The starting design is an 85-residue minibinder modelled against a DUF433 domain-containing protein from a Chloroflexota bacterium.

Target sequence: MGGPTGHPYIIRNSRMHHGEPTIDGSSITVRTVIERTRLGDTPEQIVEAYPVLTLAQVHDALAYYYDHPGEIEEYIQENREALWRMKQQLDTVVIATLHP

Starting binder sequence: SKKILKRLEKIRKKLKKLRKKARKKAKKEGTPESKRLADAADRLAEAQKQLLTMVREDPGVDEDAVEEIMDIMEKAIKIIEKKLQ

The binder's second and third helices lie along a largely hydrophobic helical face of the target, from L83 to L98. The loop between them reaches target S27, I28 and Y50, while binder D58 and E68 form salt bridges with target R31 and K87, respectively.

All structures are predicted, and each outcome reflects a computed assessment of the interface, not a measurement. Mutations always refer to the binder, and each candidate is built from and compared with the best design so far.

## Candidate 1: L44F and A47M

In helix 2, L44 touches target V93 and A47 touches target L90. Enlarging both is predicted to be deleterious. F44 additionally reaches target L90 and V94, and M47 adds target Q89, so lost contacts do not explain the result.

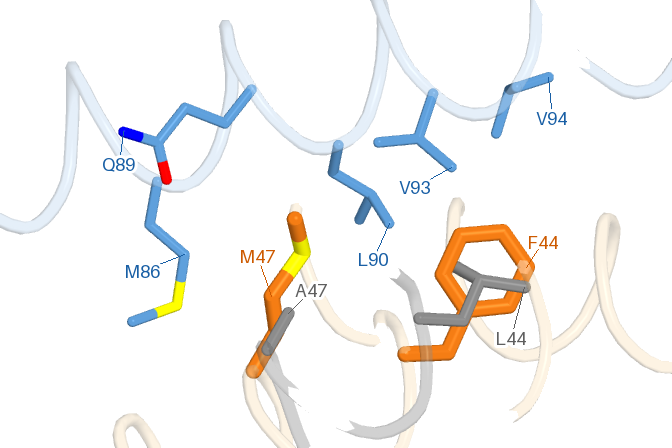
A47M and L44F beside target Q89, L90, V93 and V94, with old side chains gray, new ones orange and target residues blue. Each close-up shows one of several predicted models, with close polar atoms joined by dashes; the text goes by what most predictions agree on, which may be fewer bonds.

## Candidate 2: R36Y, A47L and P59G

R36 and A47 in helix 2 meet target P100 and L90, respectively. Loop residue P59 rests against target S27 and I28, with a backbone hydrogen bond to target Y50. The candidate ranks better, and all three mutations are carried forward.

Y36 keeps the contact with target P100, L47 spans target Q89 and L90, and the G59 backbone now hydrogen-bonds to target S27. Glycine may allow a loop shape that proline forbids, although no mutation can be credited alone.

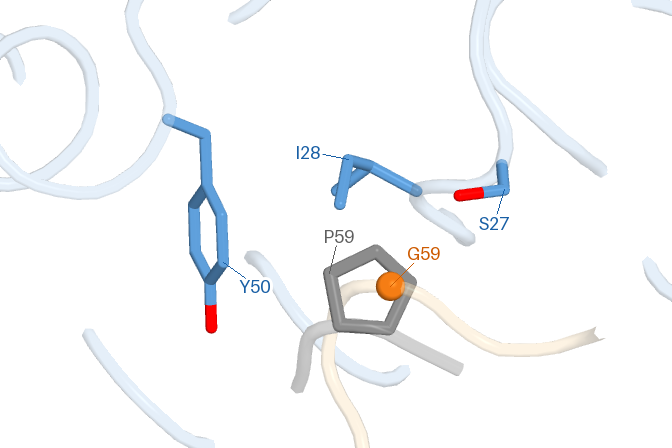
P59G with target S27, I28 and Y50.

## Candidate 3: I72K and M73L

In helix 3, I72 lies against target K87 and L90, and M73 also meets that leucine. The result is a better predicted binder and becomes the best design so far. Both positions keep their partners, and K72 adds a salt bridge to target D91. Lysine plausibly suits this site because its hydrocarbon stem preserves packing while its charged tip reaches the acid.

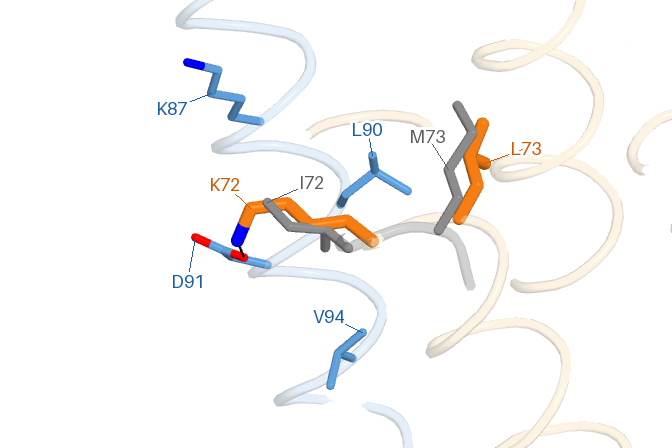
I72K and M73L with target K87, L90 and D91.

## Candidate 4: E57N and L73I

E57, at the end of helix 2, makes a backbone hydrogen bond to target H17, and L73 touches target L90. This pair ranks worse. Both interactions persist, leaving the cause unclear, though asparagine and isoleucine generally favor helices less than the residues they replace.

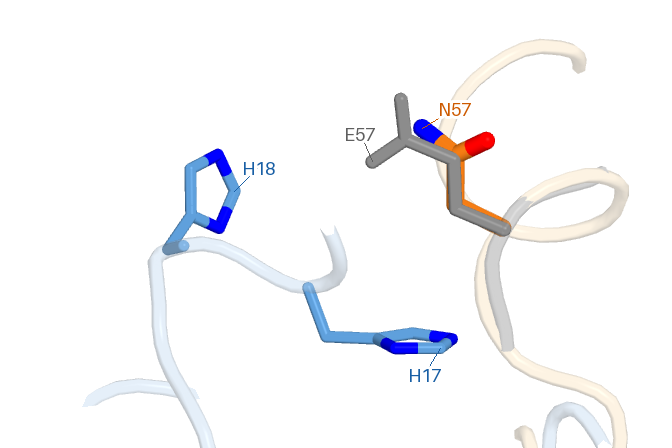
E57N near target H17 and H18.

## Candidate 5: M54V and G60S

M54 in helix 2 contacts target L83, while loop residue G60 only grazes target S27, I28, T32 and Y50. By the model, the mutant is far less likely to bind. V54 meets target M86 instead, S60 settles against target T32, and binder G59 loses its hydrogen bonds to target S27. A side chain at position 60 may displace the loop, and valine may be too short to replace methionine.

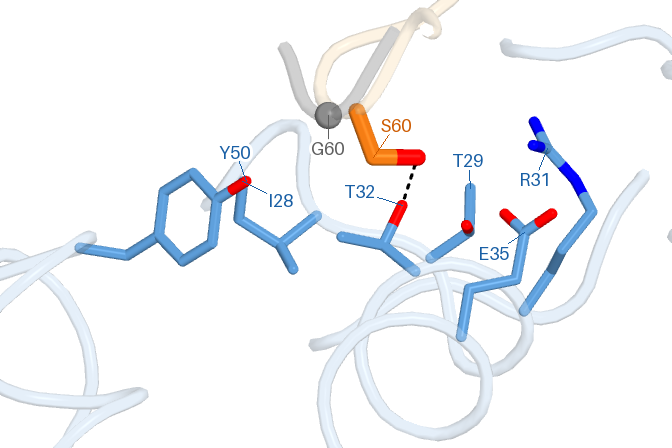
G60S among target I28, T32 and Y50.

## Candidate 6: D58S and L73K

D58 supplies the loop's salt bridge to target R31, and L73 sits against target L90. Together the mutations are predicted to be strongly deleterious. S58 hydrogen-bonds to target R31 without pairing charges, and binder G59 no longer bonds to target S27. The loop is probably less well anchored, while K73 brings a charge beside the nonpolar target L90.

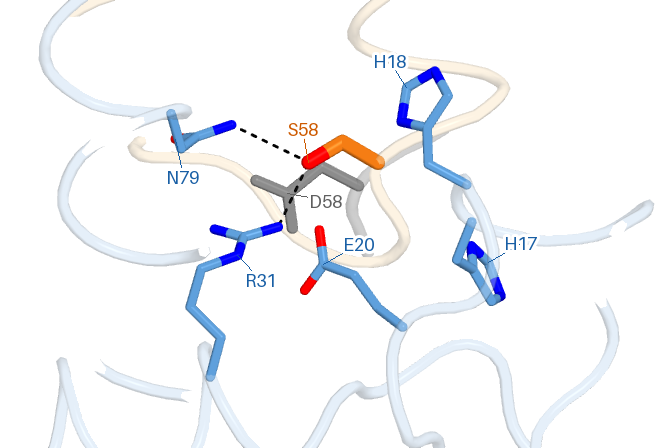
D58S near target H17, H18 and R31, with the old binder overlaid on the new pose.

## Candidate 7: M54W and G59H

M54 leans on target L83, and the G59 backbone bonds to target S27. The candidate is far inferior by the score. W54 contacts target L83 and M86 and hydrogen-bonds to target N79. H59 engages target S27, I28 and Y50, much as the original proline does. Losing glycine's backbone bonding, or accommodating tryptophan's bulk, may outweigh these additions.

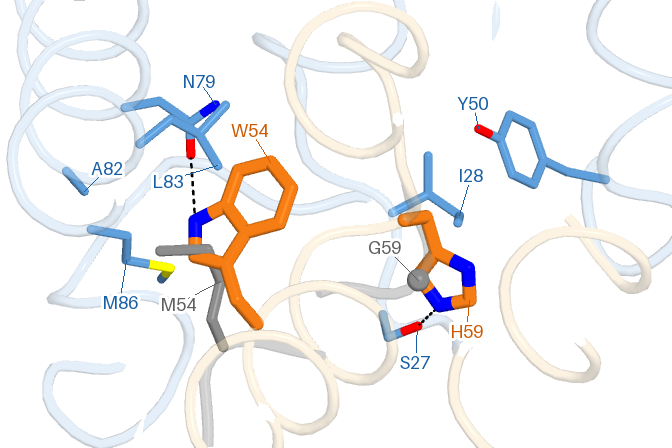
M54W and G59H with target S27, Y50, N79, L83 and M86.

## Candidate 8: I69T and L73F

I69 in helix 3 nestles among target L83, M86, K87 and L90, the last of which also touches binder L73. A much poorer predicted binder results. T69 retains only target M86, while F73 stays on target L90. The smaller, polar threonine probably covers this hydrophobic patch poorly, though phenylalanine may contribute.

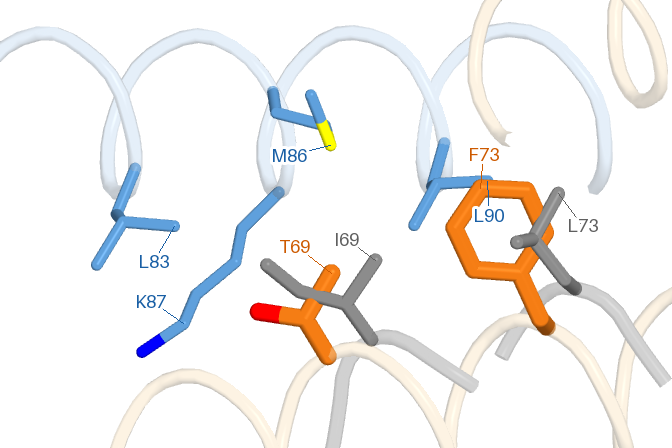
I69T and L73F with target L83, M86, K87 and L90.

## Candidate 9: A65Q and I69R

A65 in helix 3 touches target L83, part of the patch that binder I69 covers. This combination ranks far worse. Q65 scarcely reaches target L83, whereas R69 hydrogen-bonds to that residue's backbone and contacts the rest of the patch. Binder E68 loses its salt bridge to target K87, suggesting that arginine disturbs the neighboring charge pair.

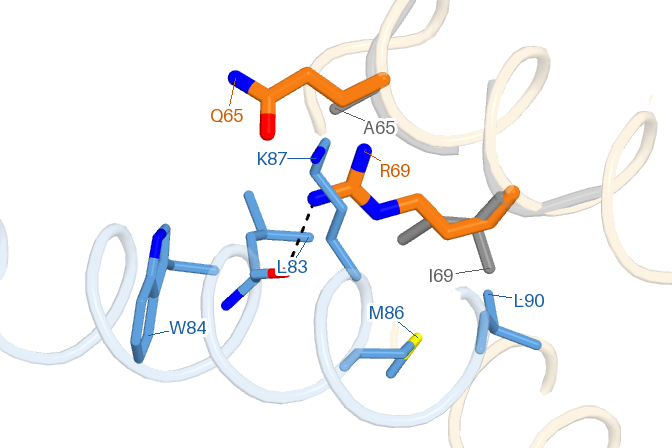
I69R and A65Q beside target L83, M86, K87 and L90.

## Candidate 10: D58N and G59P

D58 and G59 tie the loop to target R31 and S27, respectively. Replacing both makes binding much less likely, by the model. Neutral N58 keeps only a hydrogen bond to target R31, and the restored proline turns to target I28 and Y50. Giving up the salt bridge and the serine bonding together is the likely cost.

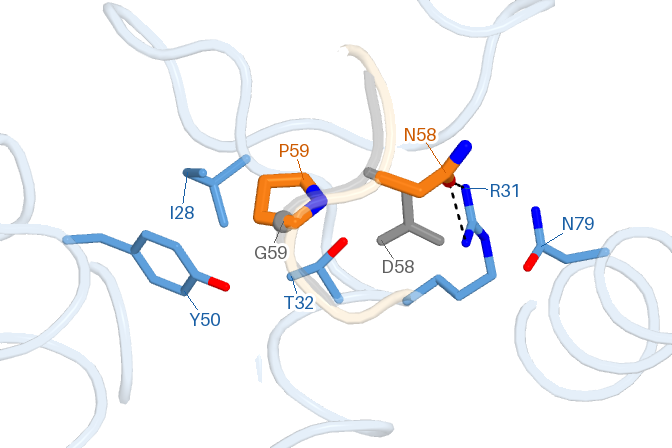
G59P and D58N near target I28, R31 and Y50, with the old binder overlaid on the new pose.

## Candidate 11: G60L and I69F

G60 has only marginal contacts, whereas I69 occupies the patch from target L83 to L90. The predicted effect is strongly deleterious. L60 merely brushes target R36 and Y50, F69 loses target L83, and binder G59 loses some bonding to target S27. Either site may lack room for a larger side chain, even a hydrophobic one.

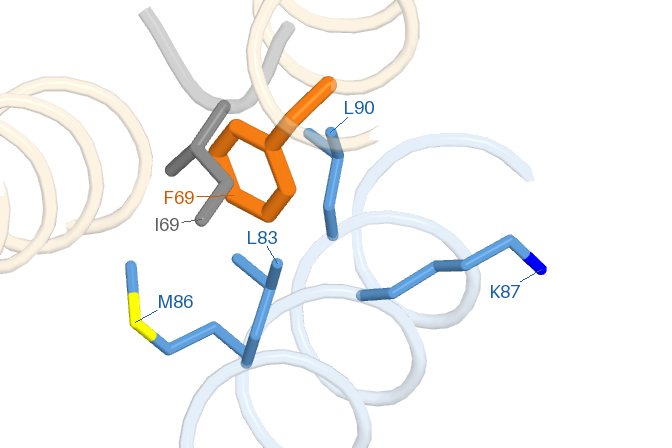
I69F against target L83, M86, K87 and L90.

## Candidate 12: L47F and K72I

L47 contacts target M86, Q89 and L90, while K72 lies along target K87 and L90 and pairs with target D91. By the score, this candidate is inferior. F47 keeps leucine's partners, and I72 preserves the packing but cannot form the salt bridge, whose loss may explain the decline.

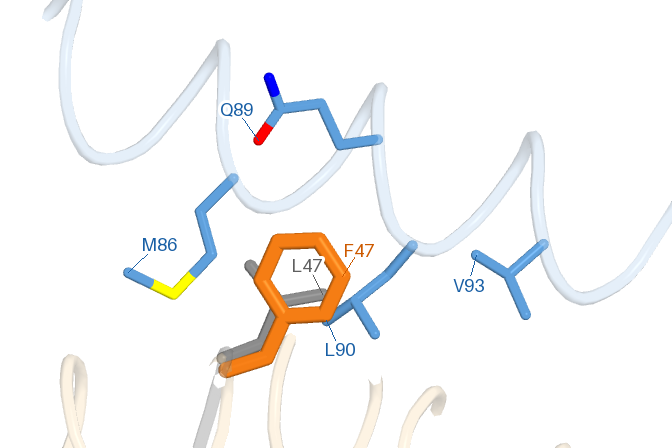
L47F with target M86, Q89, L90 and V93.

## Candidate 13: A40R and K72E

A40 in helix 2 skims target V93 and T97, and K72 pairs with target D91. The mutant is a poorer predicted binder. R40 makes firmer contact with target V93, but E72 places a negative charge near target D91, probably turning attraction into repulsion.

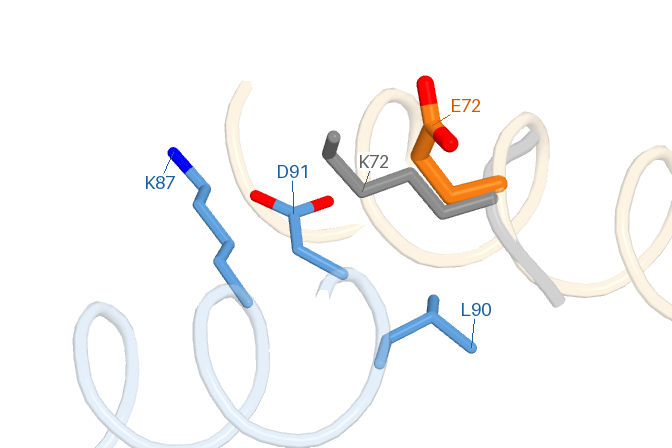
K72E beside target K87, L90 and D91.

## Candidate 14: Q50V and D58Y

Q50 in helix 2 lightly touches target M86, and D58 bridges to target R31. These mutations rank far worse. V50 rests against target M86 and Y58 against target H18, but the salt bridge and the loop's bonds to target S27 disappear. As with serine and asparagine at position 58, the missing charge is a likely cause.

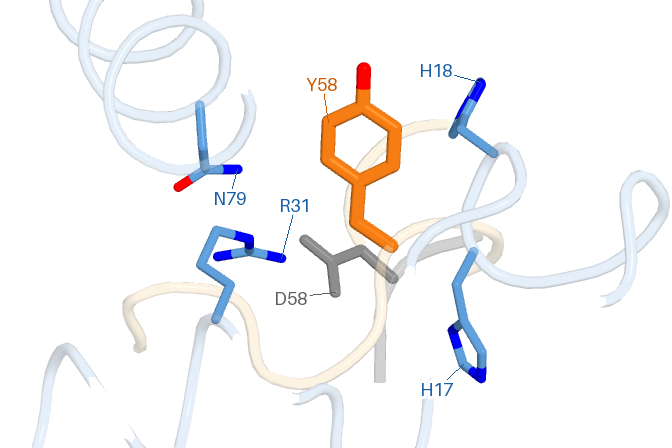
D58Y near target H18 and R31, with the old binder overlaid on the new pose.

## Candidate 15: L47Y and K72N

L47 covers target M86, Q89 and L90, and K72 engages target K87, L90 and D91. The pair is predicted to be highly deleterious. Y47 loses target M86, and N72 keeps only target L90. Asparagine lacks lysine's reach and charge, and tyrosine may fit less well than leucine.

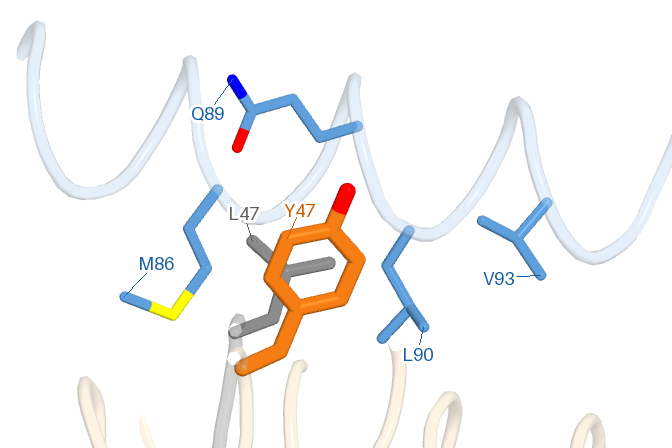
L47Y with target M86, Q89, L90 and V93.

## Candidate 16: Q48R and I79V

Q48 in helix 2 has no consistent contact with the target, while I79 in helix 3 meets target T97 and L98. The candidate is superior by the score, and both mutations are kept. R48 likewise finds no stable partner, and V79 touches the same residues as isoleucine, so the contacts do not explain the gain.

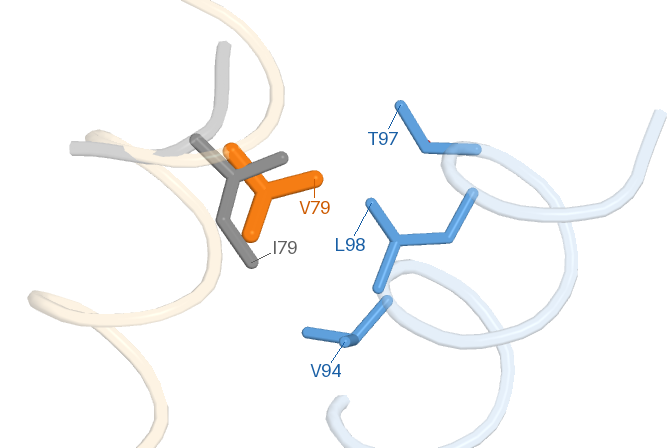
I79V beside target V94, T97 and L98.

## The final design and the target's preferences

Candidate 16 is the best overall and a far better predicted binder than the starting design. It carries R36Y, A47L, Q48R, P59G, I72K, M73L and I79V.

Final binder sequence: SKKILKRLEKIRKKLKKLRKKARKKAKKEGTPESKYLADAADRLAELRKQLLTMVREDGGVDEDAVEEIMDKLEKAIKVIEKKLQ

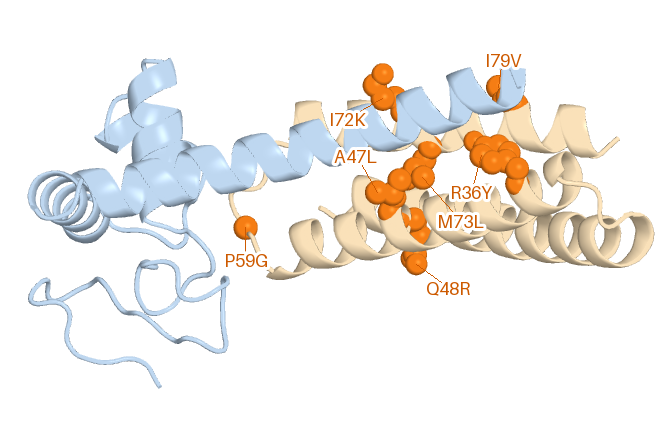
The final complex, with the target pale blue, the binder pale orange and side chains that differ from the start as orange spheres.

Because every candidate combines mutations, preferences at single positions are inferences. The predictions favor aliphatic side chains along the target's helical face: binder L44, L47, L51, M54, A65, I69 and L73 cover target L83, M86, L90 and V93. Farther along, binder V79 meets target T97 and L98, while binder Y36 touches target A96 and T97 and hydrogen-bonds to the backbone of target V93.

Around this core, they favor complementary charges, with binder D58 facing target R31, binder E68 facing target K87 and binder K72 facing target D91. They also favor glycines at loop positions 59 and 60, where the binder backbone approaches target S27. The predictions argue against removing the charge at binder position 58 or 72, replacing either glycine, putting polar residues at 69 or 73, and introducing aromatic bulk at 44, 47, 54, 69 or 73.